# Designing a minibinder against a rubrerythrin diiron-binding domain

The target was a rubrerythrin diiron-binding domain-containing protein from Candidatus Schekmanbacteria.

Target sequence: MGKNELAIQELIRAIQAEKWGYEFYLGASQRAKDLKAKKIFLRLTQEEVDHQLALKKLLEKMDEDWDIEELTPVAMPGTDLPSLKKIAQSRISDKEALEIGIKMEEAAVNYYTELGRMVSSNEDKKFFKQLVEFEKEHLTSLQKSYSVIFDKS

Starting binder sequence: MVTADEVKRELAAMSPDDLRQLQAVLRYYRAGDEEAVERVASSPRVKELIALMREVDAEFDRLPEKSEEEQAAVIKLFMEVRSAIFHAIMERLQ

Backbone model:
Amino acid sequence: MGKNELAIQELIRAIQAEKWGYEFYLGASQRAKDLKAKKIFLRLTQEEVDHQLALKKLLEKMDEDWDIEELTPVAMPGTDLPSLKKIAQSRISDKEALEIGIKMEEAAVNYYTELGRMVSSNEDKKFFKQLVEFEKEHLTSLQKSYSVIFDKS
Amino acid sequence: MVTADEVKRELAAMSPDDLRQLQAVLRYYRAGDEEAVERVASSPRVKELIALMREVDAEFDRLPEKSEEEQAAVIKLFMEVRSAIFHAIMERLQ
């Protein structure tokens, strides 16, 4: 398996993880009882769509034209998260949803950092550097929301 | 009320230096660190965008006071603004 083919496989996996995050945050936003929690979940729902599109554009530069709508959602690598179906059935609280989101974003930071190491062009390295910064901002926002809503509140 | 077109217009007018500053300011903005936002946001373009973002956030915070139709419009605007900022940074920042 060539280096470019390995990077393509990792990019497809990343899109599947962003689709998982999209479905997770959308559901969390719909069930949210705290307005601050709803706010962060809606923001991250939109950003998961944007991340999918940005990753799709990178695949297109590699002459890969994938129909990302057909890709199956799969949780971010390096996480031990329940299935989306089980999460929906469990009717998790805002607190539990924030905890899951934090785990996802921590894994996303690590995963995109590693993808940045795998790509060779400076343009692609910059793409992942900026994506890592967005994922770090997601993590910080989720941690802040958790603290404001649940720590000593 | 702020529109998505106003936000996109301000983003389109930004230089690469403005966009770098915006990215740095967003970290503090999302953390709620208003002192850092004021300290770091020196460009008039970045200041205007932050002001527009604050207006959208204030409308969001008043969602319980709004009709269902108004709530849907505010949520759509809230999401569109974030998308516009993301794409400006990812596509134009070098």

The site was helical, running along target residues L35 to K57 and Q130 to V148. It mixed nonpolar side chains (L35, L42, F134) with charged ones (K39, R43, E47, D50). The 94-residue binder met it with helices 2, 4 and 5.

All structures and binding changes here were computed, and none was checked by measurement. Each mutant was compared with the baseline, the best design up to that point. Replacements always refer to the binder.

## Helices 4 and 5 along the site

The first mutant was M79I+E91D. Binder M79 had rested against target T45 and Q46, while E91 formed a salt bridge with target K57. The pair underperformed in silico. D91 kept the bridge, but I79 touched only Q46, and nearby packing thinned. The shorter, branched isoleucine may have lacked methionine's reach.

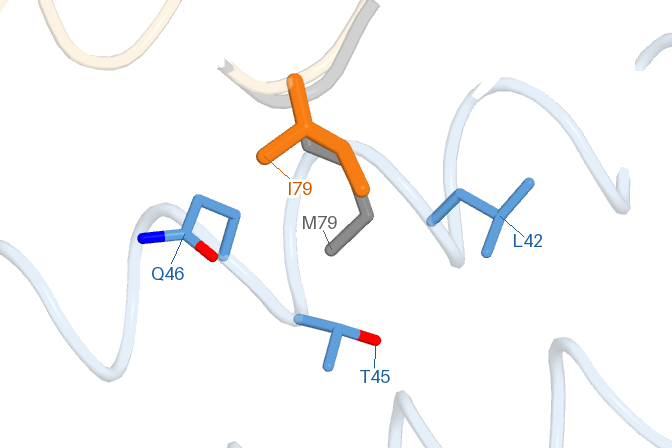
M79I beside target L42, T45 and Q46, with the old side chain gray, the new one orange and target residues blue. Each close-up shows one of several predicted models, with close polar atoms joined by dashes; some don't hold up in repeat predictions, and the text doesn't count them.

In D57E+D61S+S83P, both aspartates had paired with target K39, and S83 had hydrogen-bonded to target D50. This mutant underperformed badly in silico, and its position on the target could not be modelled reliably. Proline may have distorted helix 5, while serine removed a charge facing K39.

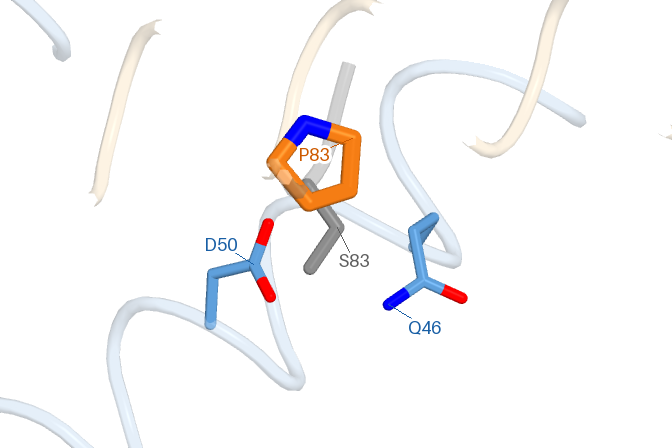
S83P beside target Q46 and D50.

F60L+S83W+F86M changed S83 along with two aromatic residues. F60 had covered target L35, K39 and L42, and F86 had lain against target D50, H51, A54, L131 and F134. The result underperformed by a wide margin in silico, with no trustworthy binding geometry. Tryptophan may have crowded the space that serine occupied, and the lost rings may have added to the cost.

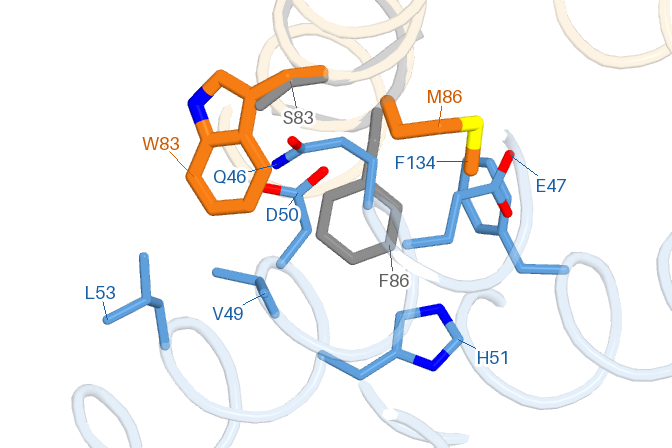
F86M and S83W, overlaid on the earlier design's pose, near target Q46, D50, H51 and F134.

Next came L63F+F78L+M90S. L63 had touched target L35, F78 had met target K39, L42 and R43, and M90 had reached target F127, Q130 and F134. In silico, it severely underperformed the baseline. The docking was too uncertain to interpret, though shrinking two nonpolar side chains plausibly left gaps.

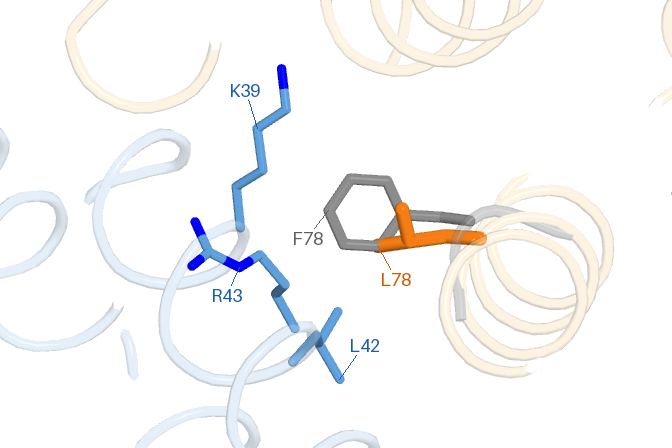
F78L, overlaid on the earlier design's pose, near target K39, L42 and R43.

## Helices 2 and 5 and the charged center

R27K+F86M replaced an arginine that paired with target E133 and touched E137, plus the ring lying between target D50 and F134. It underperformed in silico. K27 made no lasting contact, and M86 touched target E47, D50 and F134 but no longer H51, A54 or L131. Methionine may have given up packing without offering a good polar partner in return.

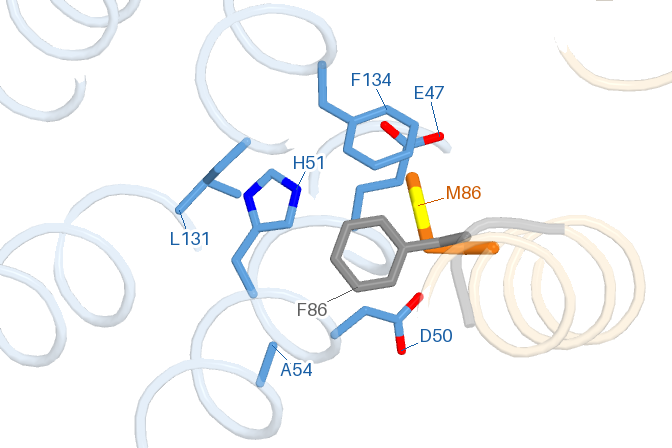
F86M among target E47, D50, H51, A54, L131 and F134.

R30D+F78Y altered two neighbors of target R43. Binder R30 had bridged to target E47 and E137 but sat close to the like-charged R43, and F78 had lain along target K39, L42 and R43. This mutant outperformed the baseline in silico and replaced it.

D30 formed a salt bridge with R43, although it now sat near the negative E137. Y78 stayed against K39 and R43, while binder M79 picked up L42. Turning repulsion at R43 into attraction is a plausible explanation, but the tyrosine's share was never separated.

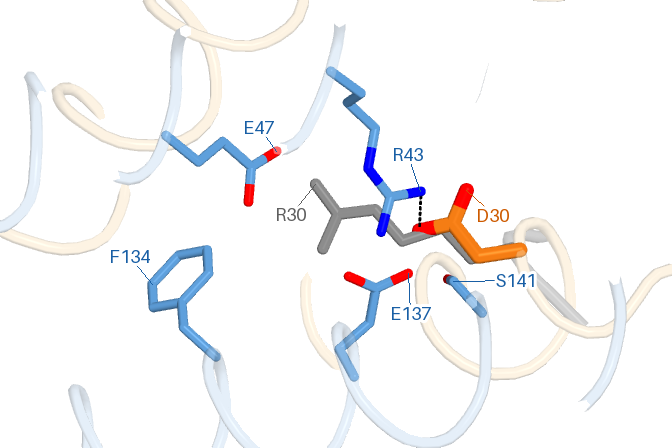
R30D among target R43, E47, F134, E137 and S141.

G32Y+F86N+L93F followed. G32, in a loop, had only grazed target K144, and L93 had scarcely reached target Q130. F86 had contacted target D50, H51, A54 and F134. The combination outperformed in silico and became the baseline, carrying D30 and Y78 with it.

Y32 reached target K36 and V148, and F93 lay against Q130 and F134. N86 touched target E47 and hydrogen-bonded to D50, while binder Y78 gained a hydrogen bond to the backbone of target K39. The new rings probably extended the interface at its edges, and an amide may suit the acidic center better than a phenyl ring.

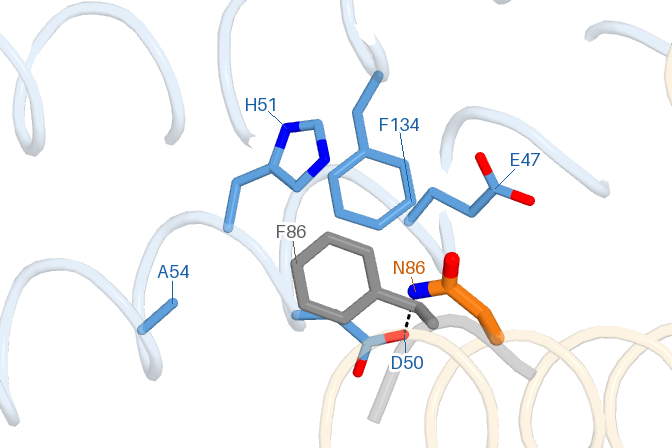
F86N among target E47, D50, H51, A54 and F134.

## Helix 5 opposite target D50

In K8R+N86F+H87F, K8 had made no regular contact with the target, whereas N86 and H87 had both hydrogen-bonded to target D50. The mutant underperformed in silico. R8 stayed clear of the target, F86 regained its broad packing, and F87 touched target D50 and L53. Neither ring could donate a hydrogen bond, which probably left the carboxylate poorly satisfied.

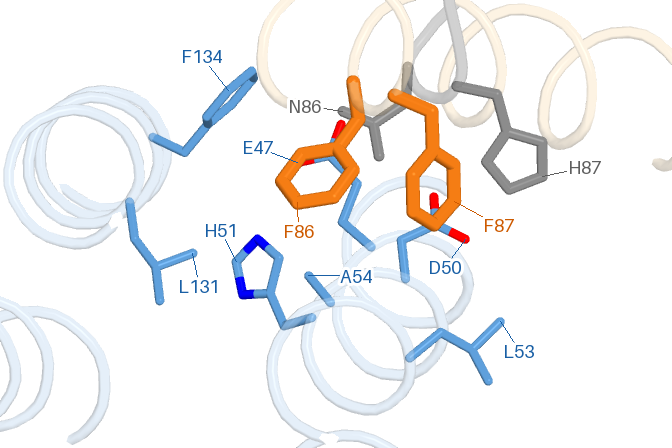
N86F and H87F near target E47, D50, H51, L53 and F134.

N86F+H87F replaced the same two partners of D50 while leaving K8 alone. It too underperformed in silico, so K8R was not needed for a loss. Both rings again lay against D50. Binder S83 formed a hydrogen bond to it, apparently without making up the difference.

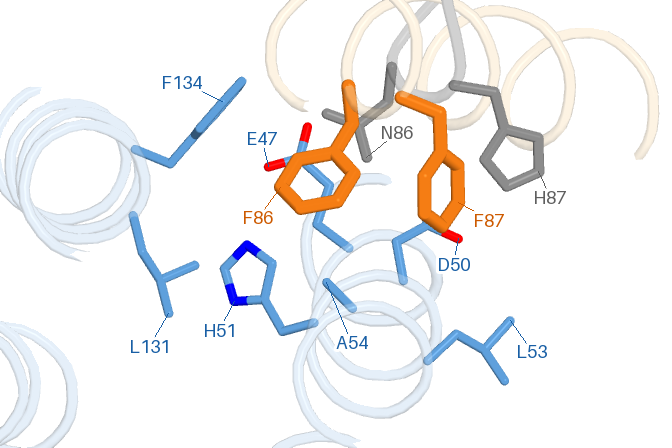
N86F and H87F near target D50, H51, L53, A54 and F134.

K8R+N86F kept H87, changing the off-interface lysine and the asparagine bonded to D50. In silico, the pair underperformed. F86 met target D50, H51, A54 and F134, while binder Y32 lost its contact with target K36. Keeping the histidine did not seem to compensate for removing the amide.

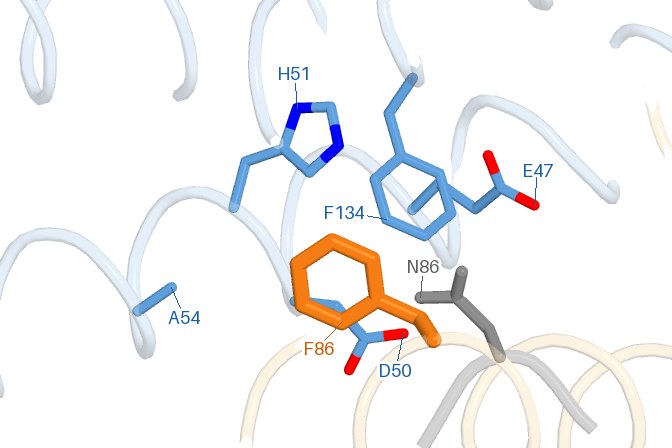
N86F among target E47, D50, H51, A54 and F134.

E69A+N86F combined that same change opposite D50 with replacement of a glutamate that had no persistent target partner. This mutant also underperformed in silico. A69 remained out of contact, and F86 touched target D50, H51 and F134. Binder M90 lost H51, perhaps displaced by the ring.

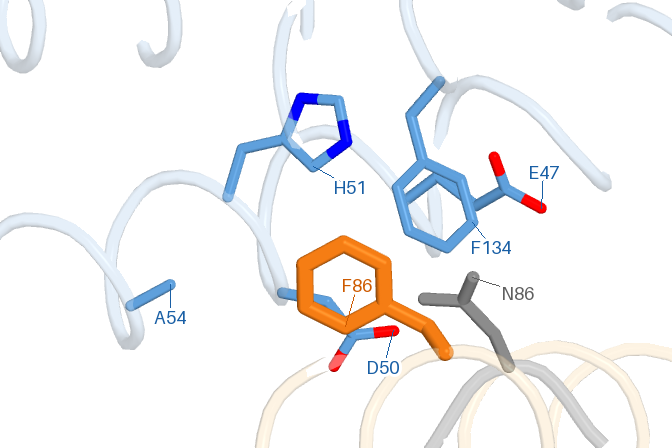
N86F beside target E47, D50, H51 and F134.

In L26M+E68P+N86F, only N86 had been a consistent part of the interface, touching target E47 and D50. The baseline again led, with the mutant underperforming in silico. M26 and P68 gained no contacts, and F86 once more sat against D50, H51 and F134. N86F was never tested alone, but its recurrence in these losses suggests that the hydrogen bond mattered more than the ring's packing.

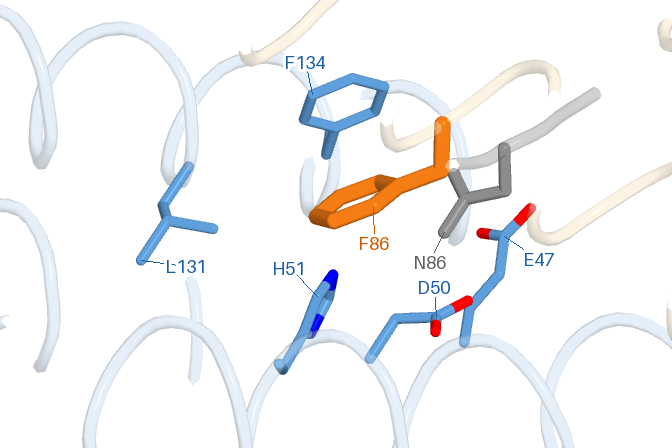
N86F among target E47, D50, H51, L131 and F134.

## Helix 4 around target K39

R27N+F60D changed an arginine that by now only brushed target E137, and a ring nestled among target L35, K38, K39 and L42. It underperformed heavily in silico. N27 made only glancing contacts. D60 formed a salt bridge with K39 but lost the ring's packing. Charge pairing was probably a poor substitute for covering the leucines and the lysines' hydrocarbon stems.

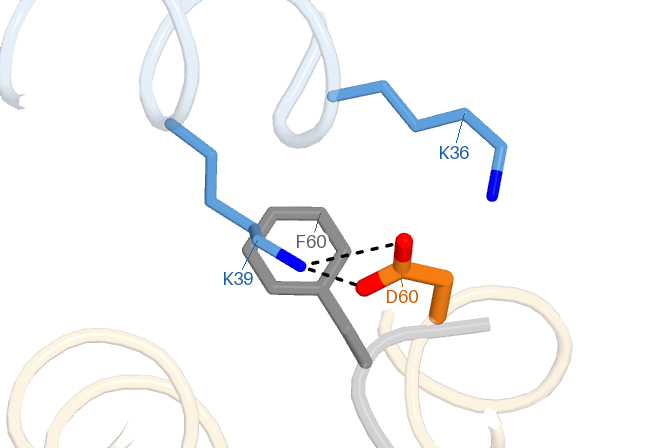
F60D near target K36 and K39, with the old binder overlaid on the new pose.

In Q23G+D57W, Q23 had made slight contact with target F134, and D57 had formed a salt bridge with target K39. This pair underperformed in silico. W57 still leaned on K39 but could not pair with its charge, and G23 had no stable contact. The missing bridge may explain the result, though glycine could also have loosened helix 2.

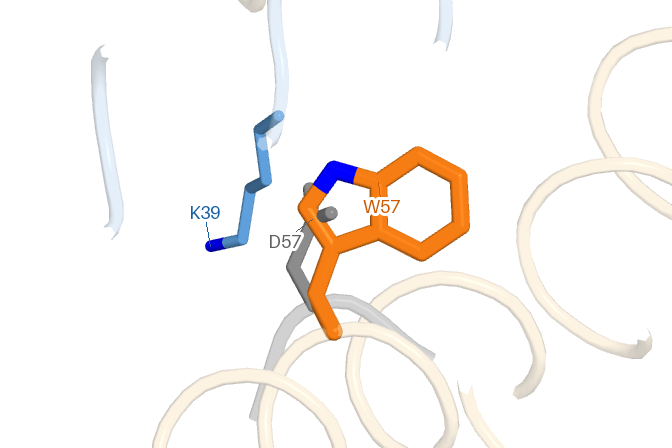
D57W beside target K39.

## Helix 5 between target R43 and D50

A13S+R82G+H87S involved one residue outside the interface, A13, and two within it. R82 had lain against target R43 despite their like charges, and H87 had hydrogen-bonded to target D50. The mutant underperformed in silico. None of the new residues held a target contact, and binder Y78 lost its backbone hydrogen bond. Any relief from repulsion was probably outweighed by lost contacts or a less stable helix.

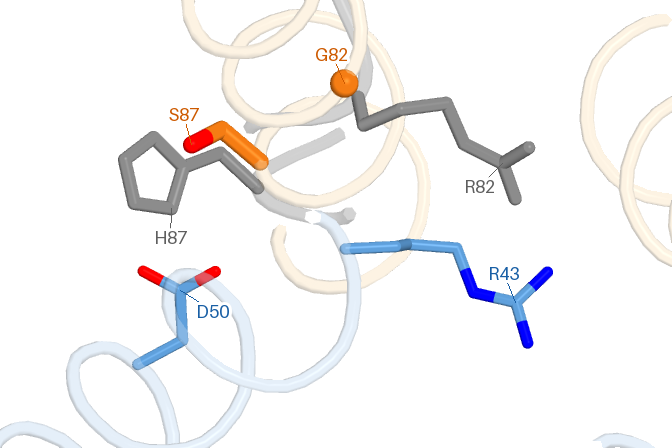
R82G and H87S near target R43 and D50.

R82K+S83R+F93T replaced the residues touching target R43, target Q46, and target Q130 and F134, respectively. In silico, it underperformed the baseline. K82 still touched R43, and R83 added a salt bridge to target D50, but T93 fell out of contact. The new bridge may not have repaid the loss of aromatic packing at the helix end.

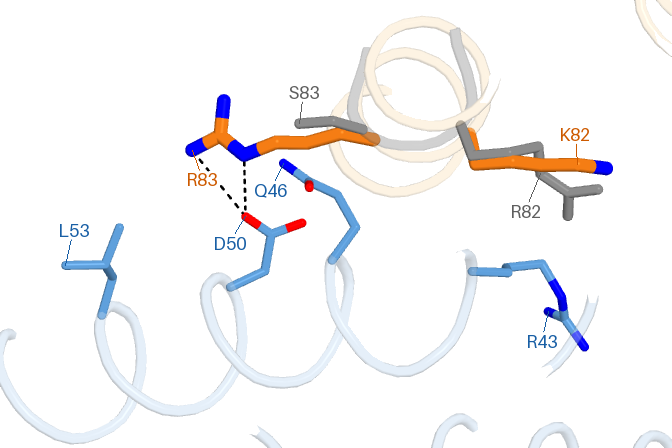
S83R and R82K near target R43, Q46, D50 and L53.

## What this target wants from a binder

The best design overall was R30D+G32Y+F78Y+F86N+L93F. It far outperformed the starting binder in silico, and its interface was modelled with confidence.

Final binder sequence: MVTADEVKRELAAMSPDDLRQLQAVLRYYDAYDEEAVERVASSPRVKELIALMREVDAEFDRLPEKSEEEQAAVIKLYMEVRSAINHAIMERFQ

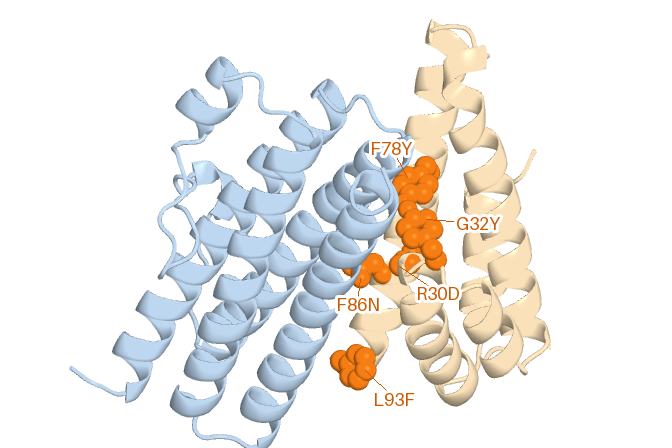
The final complex, with the target pale blue, the binder pale orange and side chains that differ from the start as orange spheres.

Because replacements came in groups, the preferences at single positions were inferred. The predictions favored nonpolar cover for target L35 and L42, supplied by binder F60 with L63, P64, I75, Y78 and M79. They favored acidic partners for the basic residues, with binder D57 and D61 facing target K39 and binder D30 facing target R43.

Opposite target D50, they favored the hydrogen-bonding binder residues N86 and H87. At the edges they favored aromatic rings, with binder Y32 against target K36 and V148, and binder F93 joining I89 and M90 on target F134.

They argued against phenylalanine at binder positions 86 and 87, proline or tryptophan at 83, and glycine in the contacting helices. They also disfavored giving up the rings at 60 or 93, even when the mutant gained a salt bridge.